# Antibody Fv variants against a carrier domain-containing protein

The target is a carrier domain-containing protein from Actinomycetes, possibly a single domain of it: MTTQTREDISSELLTFIRESFLAGDPEGELDADTPLLELGILNSLNTATLIAHLGERFGVHVPLMDVTATTFKSVRTLSEIVHESLSRK

The starting Fv, numbered sequentially along each chain, is: VH: QVQLVQSGAEVKKPGSSVKVSCKASGGTFSRSIISWVRQAPGQGLEYLGWIFPGLSRTKYNEKFKGRVTITADKSTSTAYMELSSLRSEDTAVYYCARDRDLYDESEEPTLYWGQGTMVTVSS VL: DVVMTQSPLSLPVTLGQPASISCRSSQSSLDPLFGTLLYWFQQRPGQSPRRLIYKVSNRLSGVPDRFSGSGSGTDFTLKISRVEAEDVGVYYCMQTLNGIGTFGQGTKLEIK

Here is the predicted structure of the unmutated complex.
Amino acid sequence: MTTQTREDISSELLTFIRESFLAGDPEGELDADTPLLELGILNSLNTATLIAHLGERFGVHVPLMDVTATTFKSVRTLSEIVHESLSRK
Amino acid sequence: QVQLVQSGAEVKKPGSSVKVSCKASGGTFSRSIISWVRQAPGQGLEYLGWIFPGLSRTKYNEKFKGRVTITADKSTSTAYMELSSLRSEDTAVYYCARDRDLYDESEEPTLYWGQGTMVTVSS
Amino acid sequence: DVVMTQSPLSLPVTLGQPASISCRSSQSSLDPLFGTLLYWFQQRPGQSPRRLIYKVSNRLSGVPDRFSGSGSGTDFTLKISRVEAEDVGVYYCMQTLNGIGTFGQGTKLEIK
Repeated sequence: MTTQTREDISSELLTFIRESFLAGDPEGELDADTPLLELGILNSLNTATLIAHLGERFGVHVPLMDVTATTFKSVRTLSEIVHESLSRK
Repeated sequence: QVQLVQSGAEVKKPGSSVKVSCKASGGTFSRSIISWVRQAPGQGLEYLGWIFPGLSRTKYNEKFKGRVTITADKSTSTAYMELSSLRSEDTAVYYCARDRDLYDESEEPTLYWGQGTMVTVSS
Repeated sequence: DVVMTQSPLSLPVTLGQPASISCRSSQSSLDPLFGTLLYWFQQRPGQSPRRLIYKVSNRLSGVPDRFSGSGSGTDFTLKISRVEAEDVGVYYCMQTLNGIGTFGQGTKLEIK
């Protein structure tokens, strides 16, 4: 299997978040370090949507105990976790 | 040296609108939440909503749904709060407050407050 | 809708004595991802408000260590171990839920 780079994963996550939670981000302001939780871009409901997306797209399953502010702080932290999970496969 | 300077006091008639400005200097305007809070004379604080200028992302207190609009102009580092369909109970001092730069995790979450803008609604 | 209830609403205190302000939320402040988003503010006479405490118990720089916050669930407390003249003012708790803050009614602290 070909493992995506962390940068490829980051780009896919940015696209998903823009389209799913930010109406496409027409100003193009979202970046990998945008604080998703502090701005309410992620909340309880759409974090569940994102977790489902990680499972569907990447085969990554996030246990409830690991659903933390550190994990979901930004696309950067998410892409690092997804990349690490895929590297173990 | 974060400083917030608000527009001057206003006297308005019921049914009209008011737009209060809040000019920020110092710090990074687009990377901080600007909140709006009001205080009626002799009363407590009431949260209106906020904007994150970097994404033009807003959130409003549902009590004011449909009457409050918060905007920002990044080129002038100025946030605005507009309240429409004014009533006498909207008479209050309106404050803006700026949070820390959300991209700088070393910064503690100090709020910087404007001086307040008195809005009086009377016939 | 969240309701934040403070008690007492008026708190006369002798200089040098402790003060305690209670804040109760109609709905838990616990955010699964952020923890408890409960804040305390001070407003001195004629001034803009100032944040004292964030996330229940964390003092901001410049806030004297005689101020402490505690609590969990729906019940929170601000304590002042020894009240000084400069502590006169109104104290507000605030909870953030869904990105919007809700203030308590305020507690007016006065020197007897």

All structures and outcomes here are computed predictions, untested by experiment.

## 1. Heavy-chain p.Arg57Tyr

Heavy-chain Arg57, in CDR-H2, hydrogen-bonds to the backbone of target Leu39 and Gly40 and rests against Ile41. Tyrosine leaves the prediction essentially unchanged, so the starting design remains the template, the best design so far. The ring gives up the hydrogen bonds and lies against target Leu22 and Ile41, suggesting an even trade of polar for hydrophobic contact.

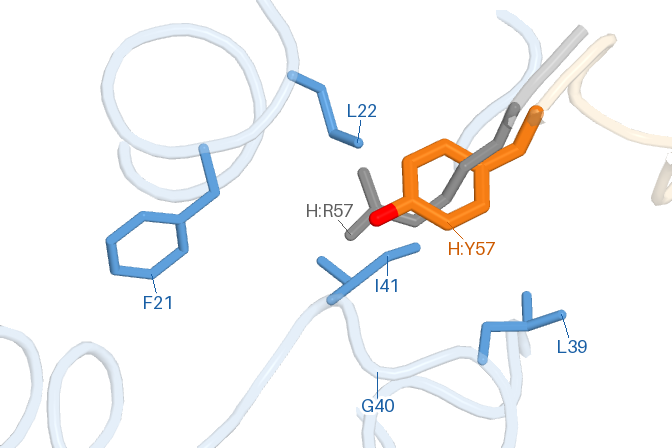
Heavy-chain p.Arg57Tyr, with the old side chain gray, the new one orange, and target residues including Leu22, Leu39, Gly40 and Ile41 blue. These views use one predicted model apiece and draw its polar contacts as dashes; the text counts only contacts that most of the models share.

## 2. Heavy-chain p.Tyr103Leu

Heavy-chain Tyr103, in CDR-H3, covers target Asp33, Thr34 and Pro35 and hydrogen-bonds to Thr34. Leucine brings a large predicted loss. Its position is uncertain, but it lacks both the flat ring and the hydroxyl that appear to suit this target loop.

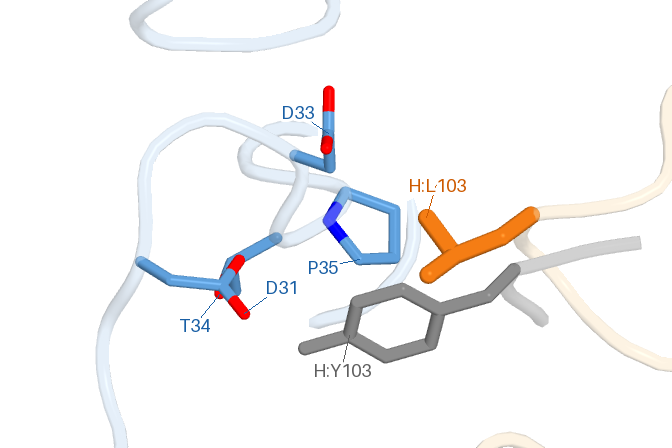
Heavy-chain p.Tyr103Leu beside target Asp33, Thr34 and Pro35.

## 3. Heavy-chain p.Gly54Ala + p.Tyr103Arg

Alanine replaces heavy-chain Gly54, which grazes target Glu29 from CDR-H2, while arginine replaces Tyr103 over target Asp33 to Pro35. The result is a predicted loss. Neither new residue can be placed reliably, so the cause is unresolved, although a positive charge near the acidic loop is apparently not enough to compensate.

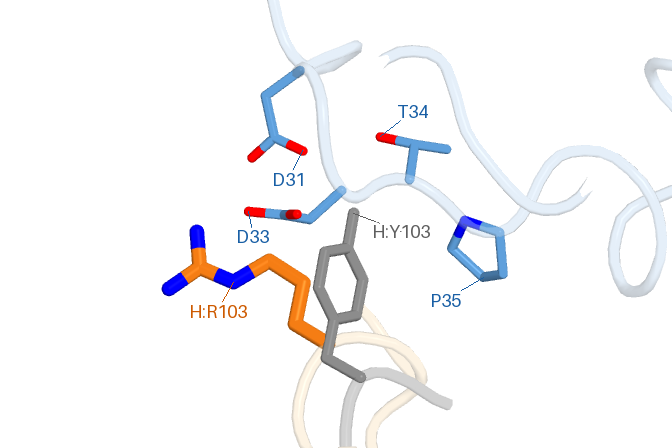
Heavy-chain p.Tyr103Arg with target Asp31, Asp33, Thr34 and Pro35.

## 4. Light-chain p.Leu33Phe

Light-chain Leu33, in CDR-L1, touches target Leu37, Val67 and Thr68. Phenylalanine yields a predicted gain and enters the template. It keeps those contacts and also reaches target Thr47 and Ala69, probably because the broader ring covers this largely nonpolar patch more fully.

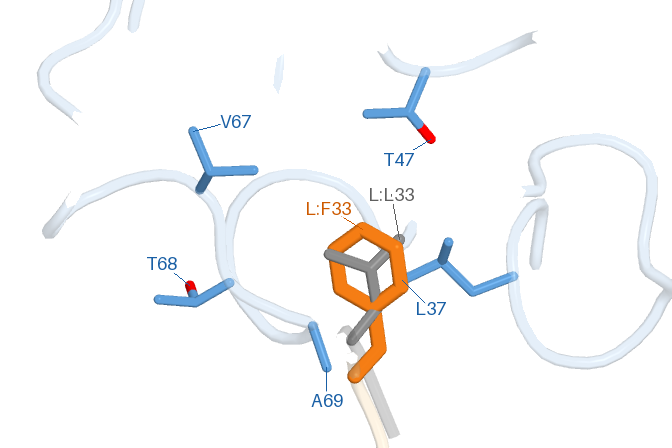
Light-chain p.Leu33Phe among target Leu37, Thr47, Val67, Thr68 and Ala69.

## 5. Heavy-chain p.Gly54Leu + light-chain p.Phe34Leu

Leucine replaces both heavy-chain Gly54, in marginal contact with target Glu29, and light-chain Phe34, a CDR-L1 residue against target Leu37 and Glu38. Together they give a predicted gain, and both are carried forward. Heavy-chain Leu54 now rests on target Glu29, while light-chain Leu34 keeps its predecessor's partners. The added packing is a plausible cause, but neither substitution is tested alone.

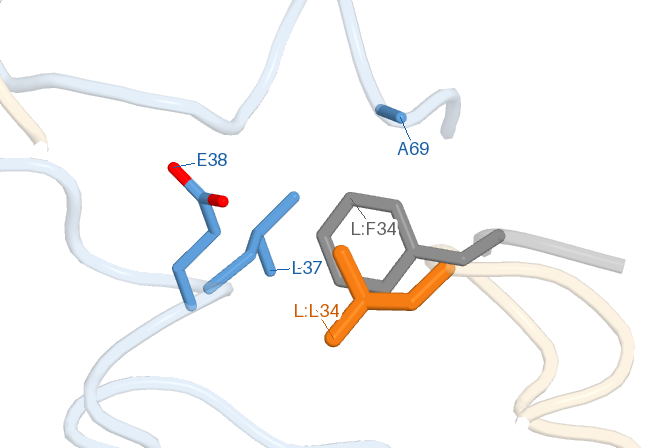
Light-chain p.Phe34Leu near target Leu37, Glu38 and Ala69.

## 6. Heavy-chain p.Tyr103Gln

Glutamine takes the place of heavy-chain Tyr103, which spans target Asp33 to Pro35. A large predicted loss follows. Glutamine touches target Asp33 and hydrogen-bonds to its backbone, and heavy-chain Leu102 picks up target Glu38. These contacts seem a poor exchange for the tyrosine's hold on target Thr34 and Pro35.

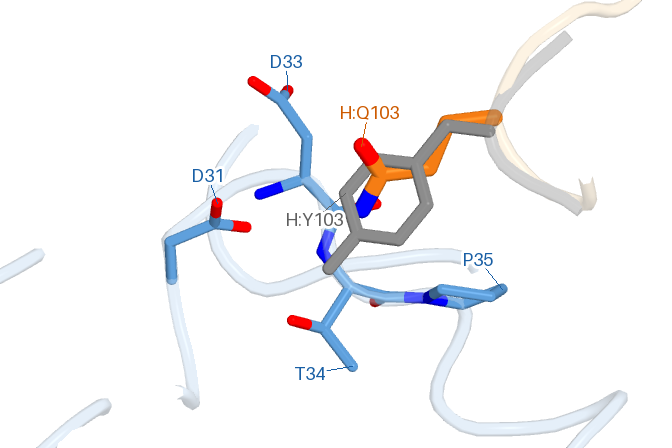
Heavy-chain p.Tyr103Gln alongside target Asp33, Thr34 and Pro35.

## 7. Heavy-chain p.Phe52Tyr + light-chain p.Leu34Phe

Heavy-chain Phe52, in CDR-H2 against target Leu39, acquires a hydroxyl, and light-chain Leu34, against target Leu37 and Glu38, reverts to phenylalanine. The pair produces a predicted loss. Both residues keep their partners, light-chain Phe34 adds target Ala69, and heavy-chain Tyr103 gains a hydrogen bond to the backbone of target Thr34. The contacts do not explain the loss, though burying a hydroxyl beside leucine could be costly.

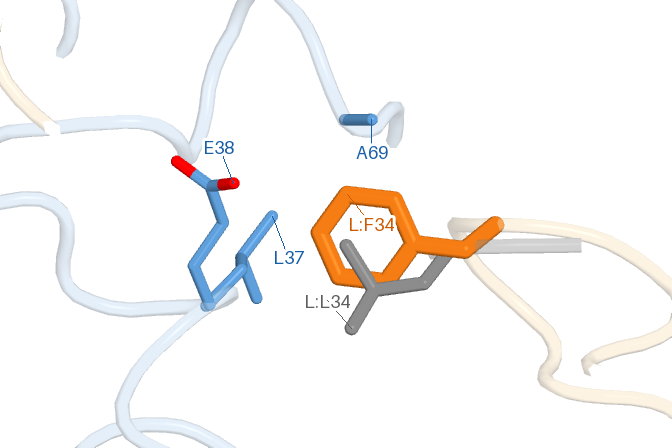
Light-chain p.Leu34Phe with target Leu37, Glu38 and Ala69.

## 8. Heavy-chain p.Leu54Lys + p.Arg57Tyr

Heavy-chain Leu54, on target Glu29, becomes lysine, and Arg57, which engages target Leu39, Gly40 and Ile41, becomes tyrosine. The outcome is a predicted gain, and both join the template. The lysine still lies against target Glu29 and forms salt bridges with it and Asp31, while the tyrosine meets target Leu22 and Ile41. Since p.Arg57Tyr alone is neutral in trial 1, charge pairing is the likelier cause, although that trial uses an earlier template.

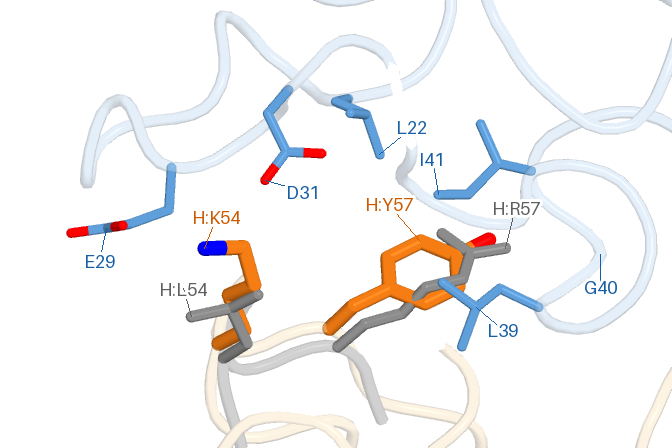
Heavy-chain p.Leu54Lys + p.Arg57Tyr with target Leu22, Glu29, Asp31 and Ile41.

## 9. Heavy-chain p.Tyr103Ser

In this template, heavy-chain Tyr103 covers target Asp31, Asp33, Thr34 and Pro35, hydrogen-bonding to Asp31 and Thr34. Shortening it to serine causes a large predicted loss. Serine makes no stable contact, presumably because its hydroxyl cannot reach the loop. Elsewhere, heavy-chain Arg31 forms a salt bridge with target Asp31, and light-chain Phe33 loses target Thr68 and Ala69.

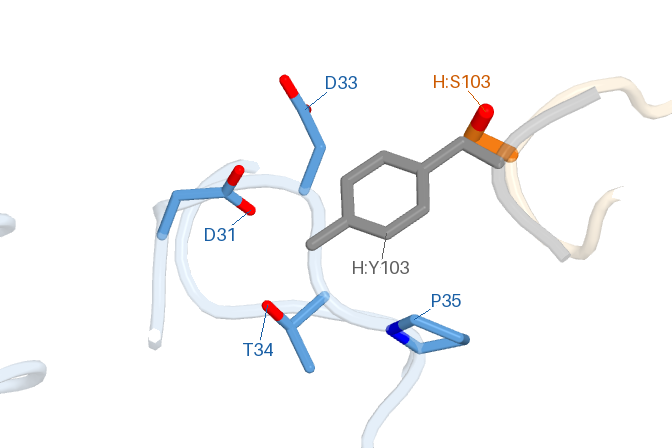
Heavy-chain p.Tyr103Ser with target Asp31, Asp33, Thr34 and Pro35.

## 10. Heavy-chain p.Phe52Tyr + p.Lys54Asn

Tyrosine replaces heavy-chain Phe52 on target Leu39, and asparagine replaces heavy-chain Lys54, the partner of target Glu29 and Asp31. This variant shows a predicted loss. The tyrosine stays on target Leu39, but the asparagine only brushes Glu29. Heavy-chain Tyr103 gains a hydrogen bond to the backbone of target Thr34, and light-chain Phe33 leaves target Thr47. The missing salt bridges may be responsible, as may the added hydroxyl.

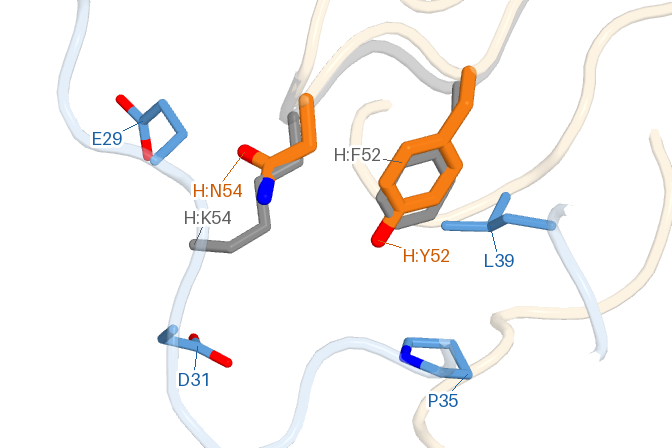
Heavy-chain p.Phe52Tyr + p.Lys54Asn with target Glu29, Asp31, Pro35 and Leu39.

## 11. Heavy-chain p.Tyr57Leu + p.Tyr103Leu

Leucines replace heavy-chain Tyr57, on target Leu22 and Ile41, and heavy-chain Tyr103, on the target loop from Asp31 to Pro35. A predicted loss results. The former retains only target Ile41 and the latter only Asp33, while light-chain Phe33 loses target Thr68 and Ala69. Trial 2 points to heavy-chain position 103 as the probable cause, though the contacts do not show why the loss is smaller here.

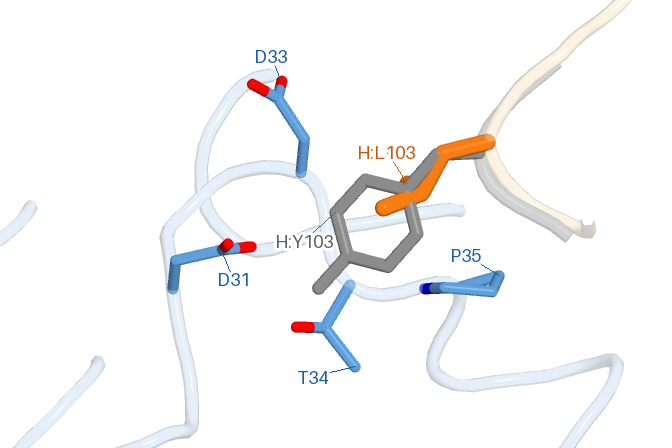
Heavy-chain p.Tyr103Leu near target Asp31, Asp33, Thr34 and Pro35.

## 12. Heavy-chain p.Phe52Tyr + p.Tyr103Phe

Heavy-chain Phe52, on target Leu39, receives a hydroxyl, while heavy-chain Tyr103, hydrogen-bonded to target Asp31 and Thr34, gives one up. The exchange leads to a predicted loss. The new tyrosine keeps target Leu39, and the phenylalanine covers Asp33 to Pro35 without the hydrogen bonds or the Asp31 contact. Those bonds may matter, but every variant containing p.Phe52Tyr fares worse, so either substitution could be responsible.

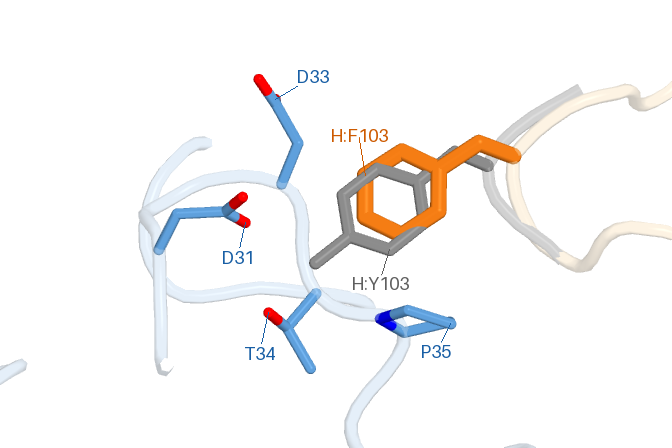
Heavy-chain p.Tyr103Phe beside target Asp31, Asp33, Thr34 and Pro35.

## 13. Heavy-chain p.Tyr57Met + p.Arg100His

Heavy-chain Tyr57, against target Leu22 and Ile41, becomes methionine, and heavy-chain Arg100, salt-bridged to target Glu38 from CDR-H3, becomes histidine. The prediction is about level, and the template stands. Methionine touches target Leu39 and Ile41, histidine finds no lasting partner, and light-chain Phe33 loses target Thr68 and Ala69. The flexible, hydrophobic methionine may be an adequate substitute for the ring.

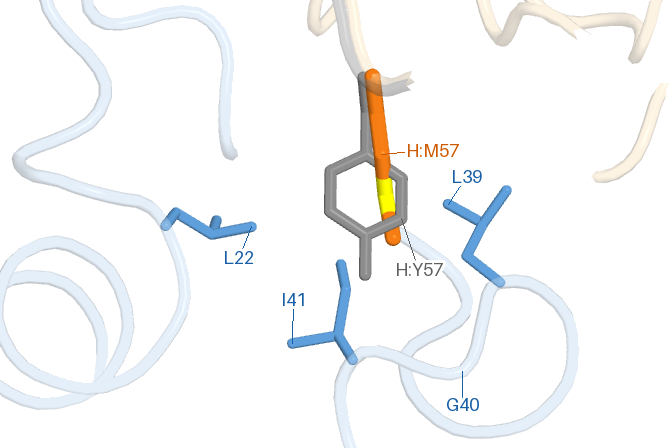
Heavy-chain p.Tyr57Met with target Leu22, Leu39, Gly40 and Ile41.

## 14. Heavy-chain p.Arg100His

Histidine alone now replaces heavy-chain Arg100, the partner of target Glu38. There is no appreciable predicted change, and the template keeps arginine. Histidine scarcely reaches the glutamate, which suggests that the salt bridge contributes little, perhaps because water competes for both charges.

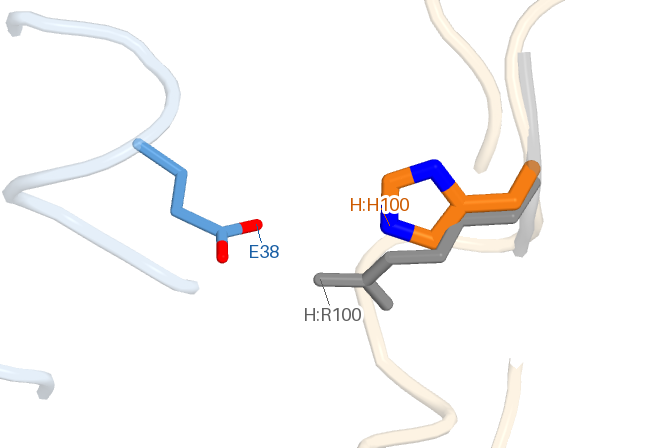
Heavy-chain p.Arg100His with target Glu38.

## 15. Heavy-chain p.Trp50Asn + p.Ser56Arg

In CDR-H2, asparagine replaces heavy-chain Trp50, which lies on target Leu39, and arginine replaces heavy-chain Ser56, which just reaches target Glu27. The predicted outcome is neutral, and neither is kept. Asparagine has no consistent contact, whereas arginine lies against target Glu27 and forms a salt bridge with it. The effects may cancel, or both may be small.

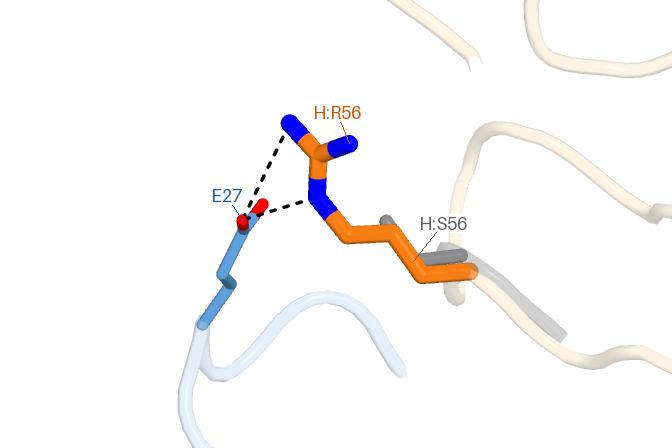
Heavy-chain p.Ser56Arg with target Glu27.

## The final design and what the predictions favor

The best design overall is the template from trial 8: VH: QVQLVQSGAEVKKPGSSVKVSCKASGGTFSRSIISWVRQAPGQGLEYLGWIFPKLSYTKYNEKFKGRVTITADKSTSTAYMELSSLRSEDTAVYYCARDRDLYDESEEPTLYWGQGTMVTVSS VL: DVVMTQSPLSLPVTLGQPASISCRSSQSSLDPFLGTLLYWFQQRPGQSPRRLIYKVSNRLSGVPDRFSGSGSGTDFTLKISRVEAEDVGVYYCMQTLNGIGTFGQGTKLEIK

It carries heavy-chain p.Gly54Lys + p.Arg57Tyr and light-chain p.Leu33Phe + p.Phe34Leu, and shows a large predicted gain over the start, with a confidently modelled interface.

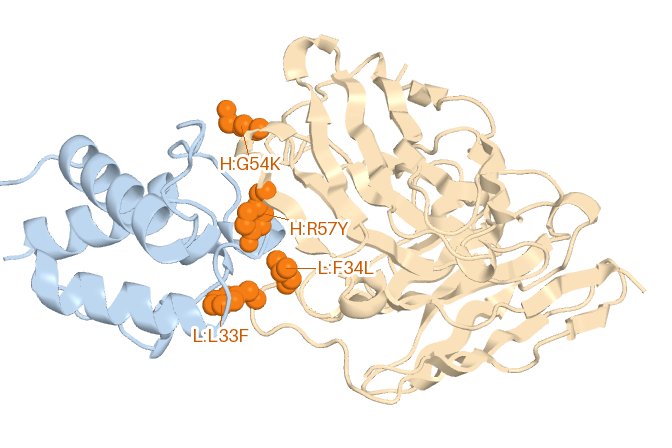
The final complex, with the target pale blue, the binder pale orange and side chains that differ from the start as orange spheres.

Above all, the predictions favor tyrosine at heavy-chain position 103, where it covers and hydrogen-bonds to the target loop from Asp31 to Pro35. They also favor phenylalanine at light-chain position 33, on the patch around target Leu37 and Val67. Paired substitutions support, less directly, lysine at heavy-chain position 54 facing target Glu29 and Asp31, and leucine at light-chain position 34.

Hydrophobic heavy-chain Ile33, Trp50, Phe52 and Leu102 surround target Leu39, although the tryptophan can be exchanged when p.Ser56Arg accompanies it. Heavy-chain position 57 appears to accept several large side chains that reach target Ile41, and heavy-chain position 100 tolerates histidine. The modelled salt bridges from heavy-chain Lys74 to target Glu27 and from heavy-chain Glu105 to target Lys73 remain untested.

In the heavy chain, the predictions weigh most strongly against leucine, glutamine or serine at position 103 and, more tentatively, against removing the charge at position 54 or adding a hydroxyl at position 52.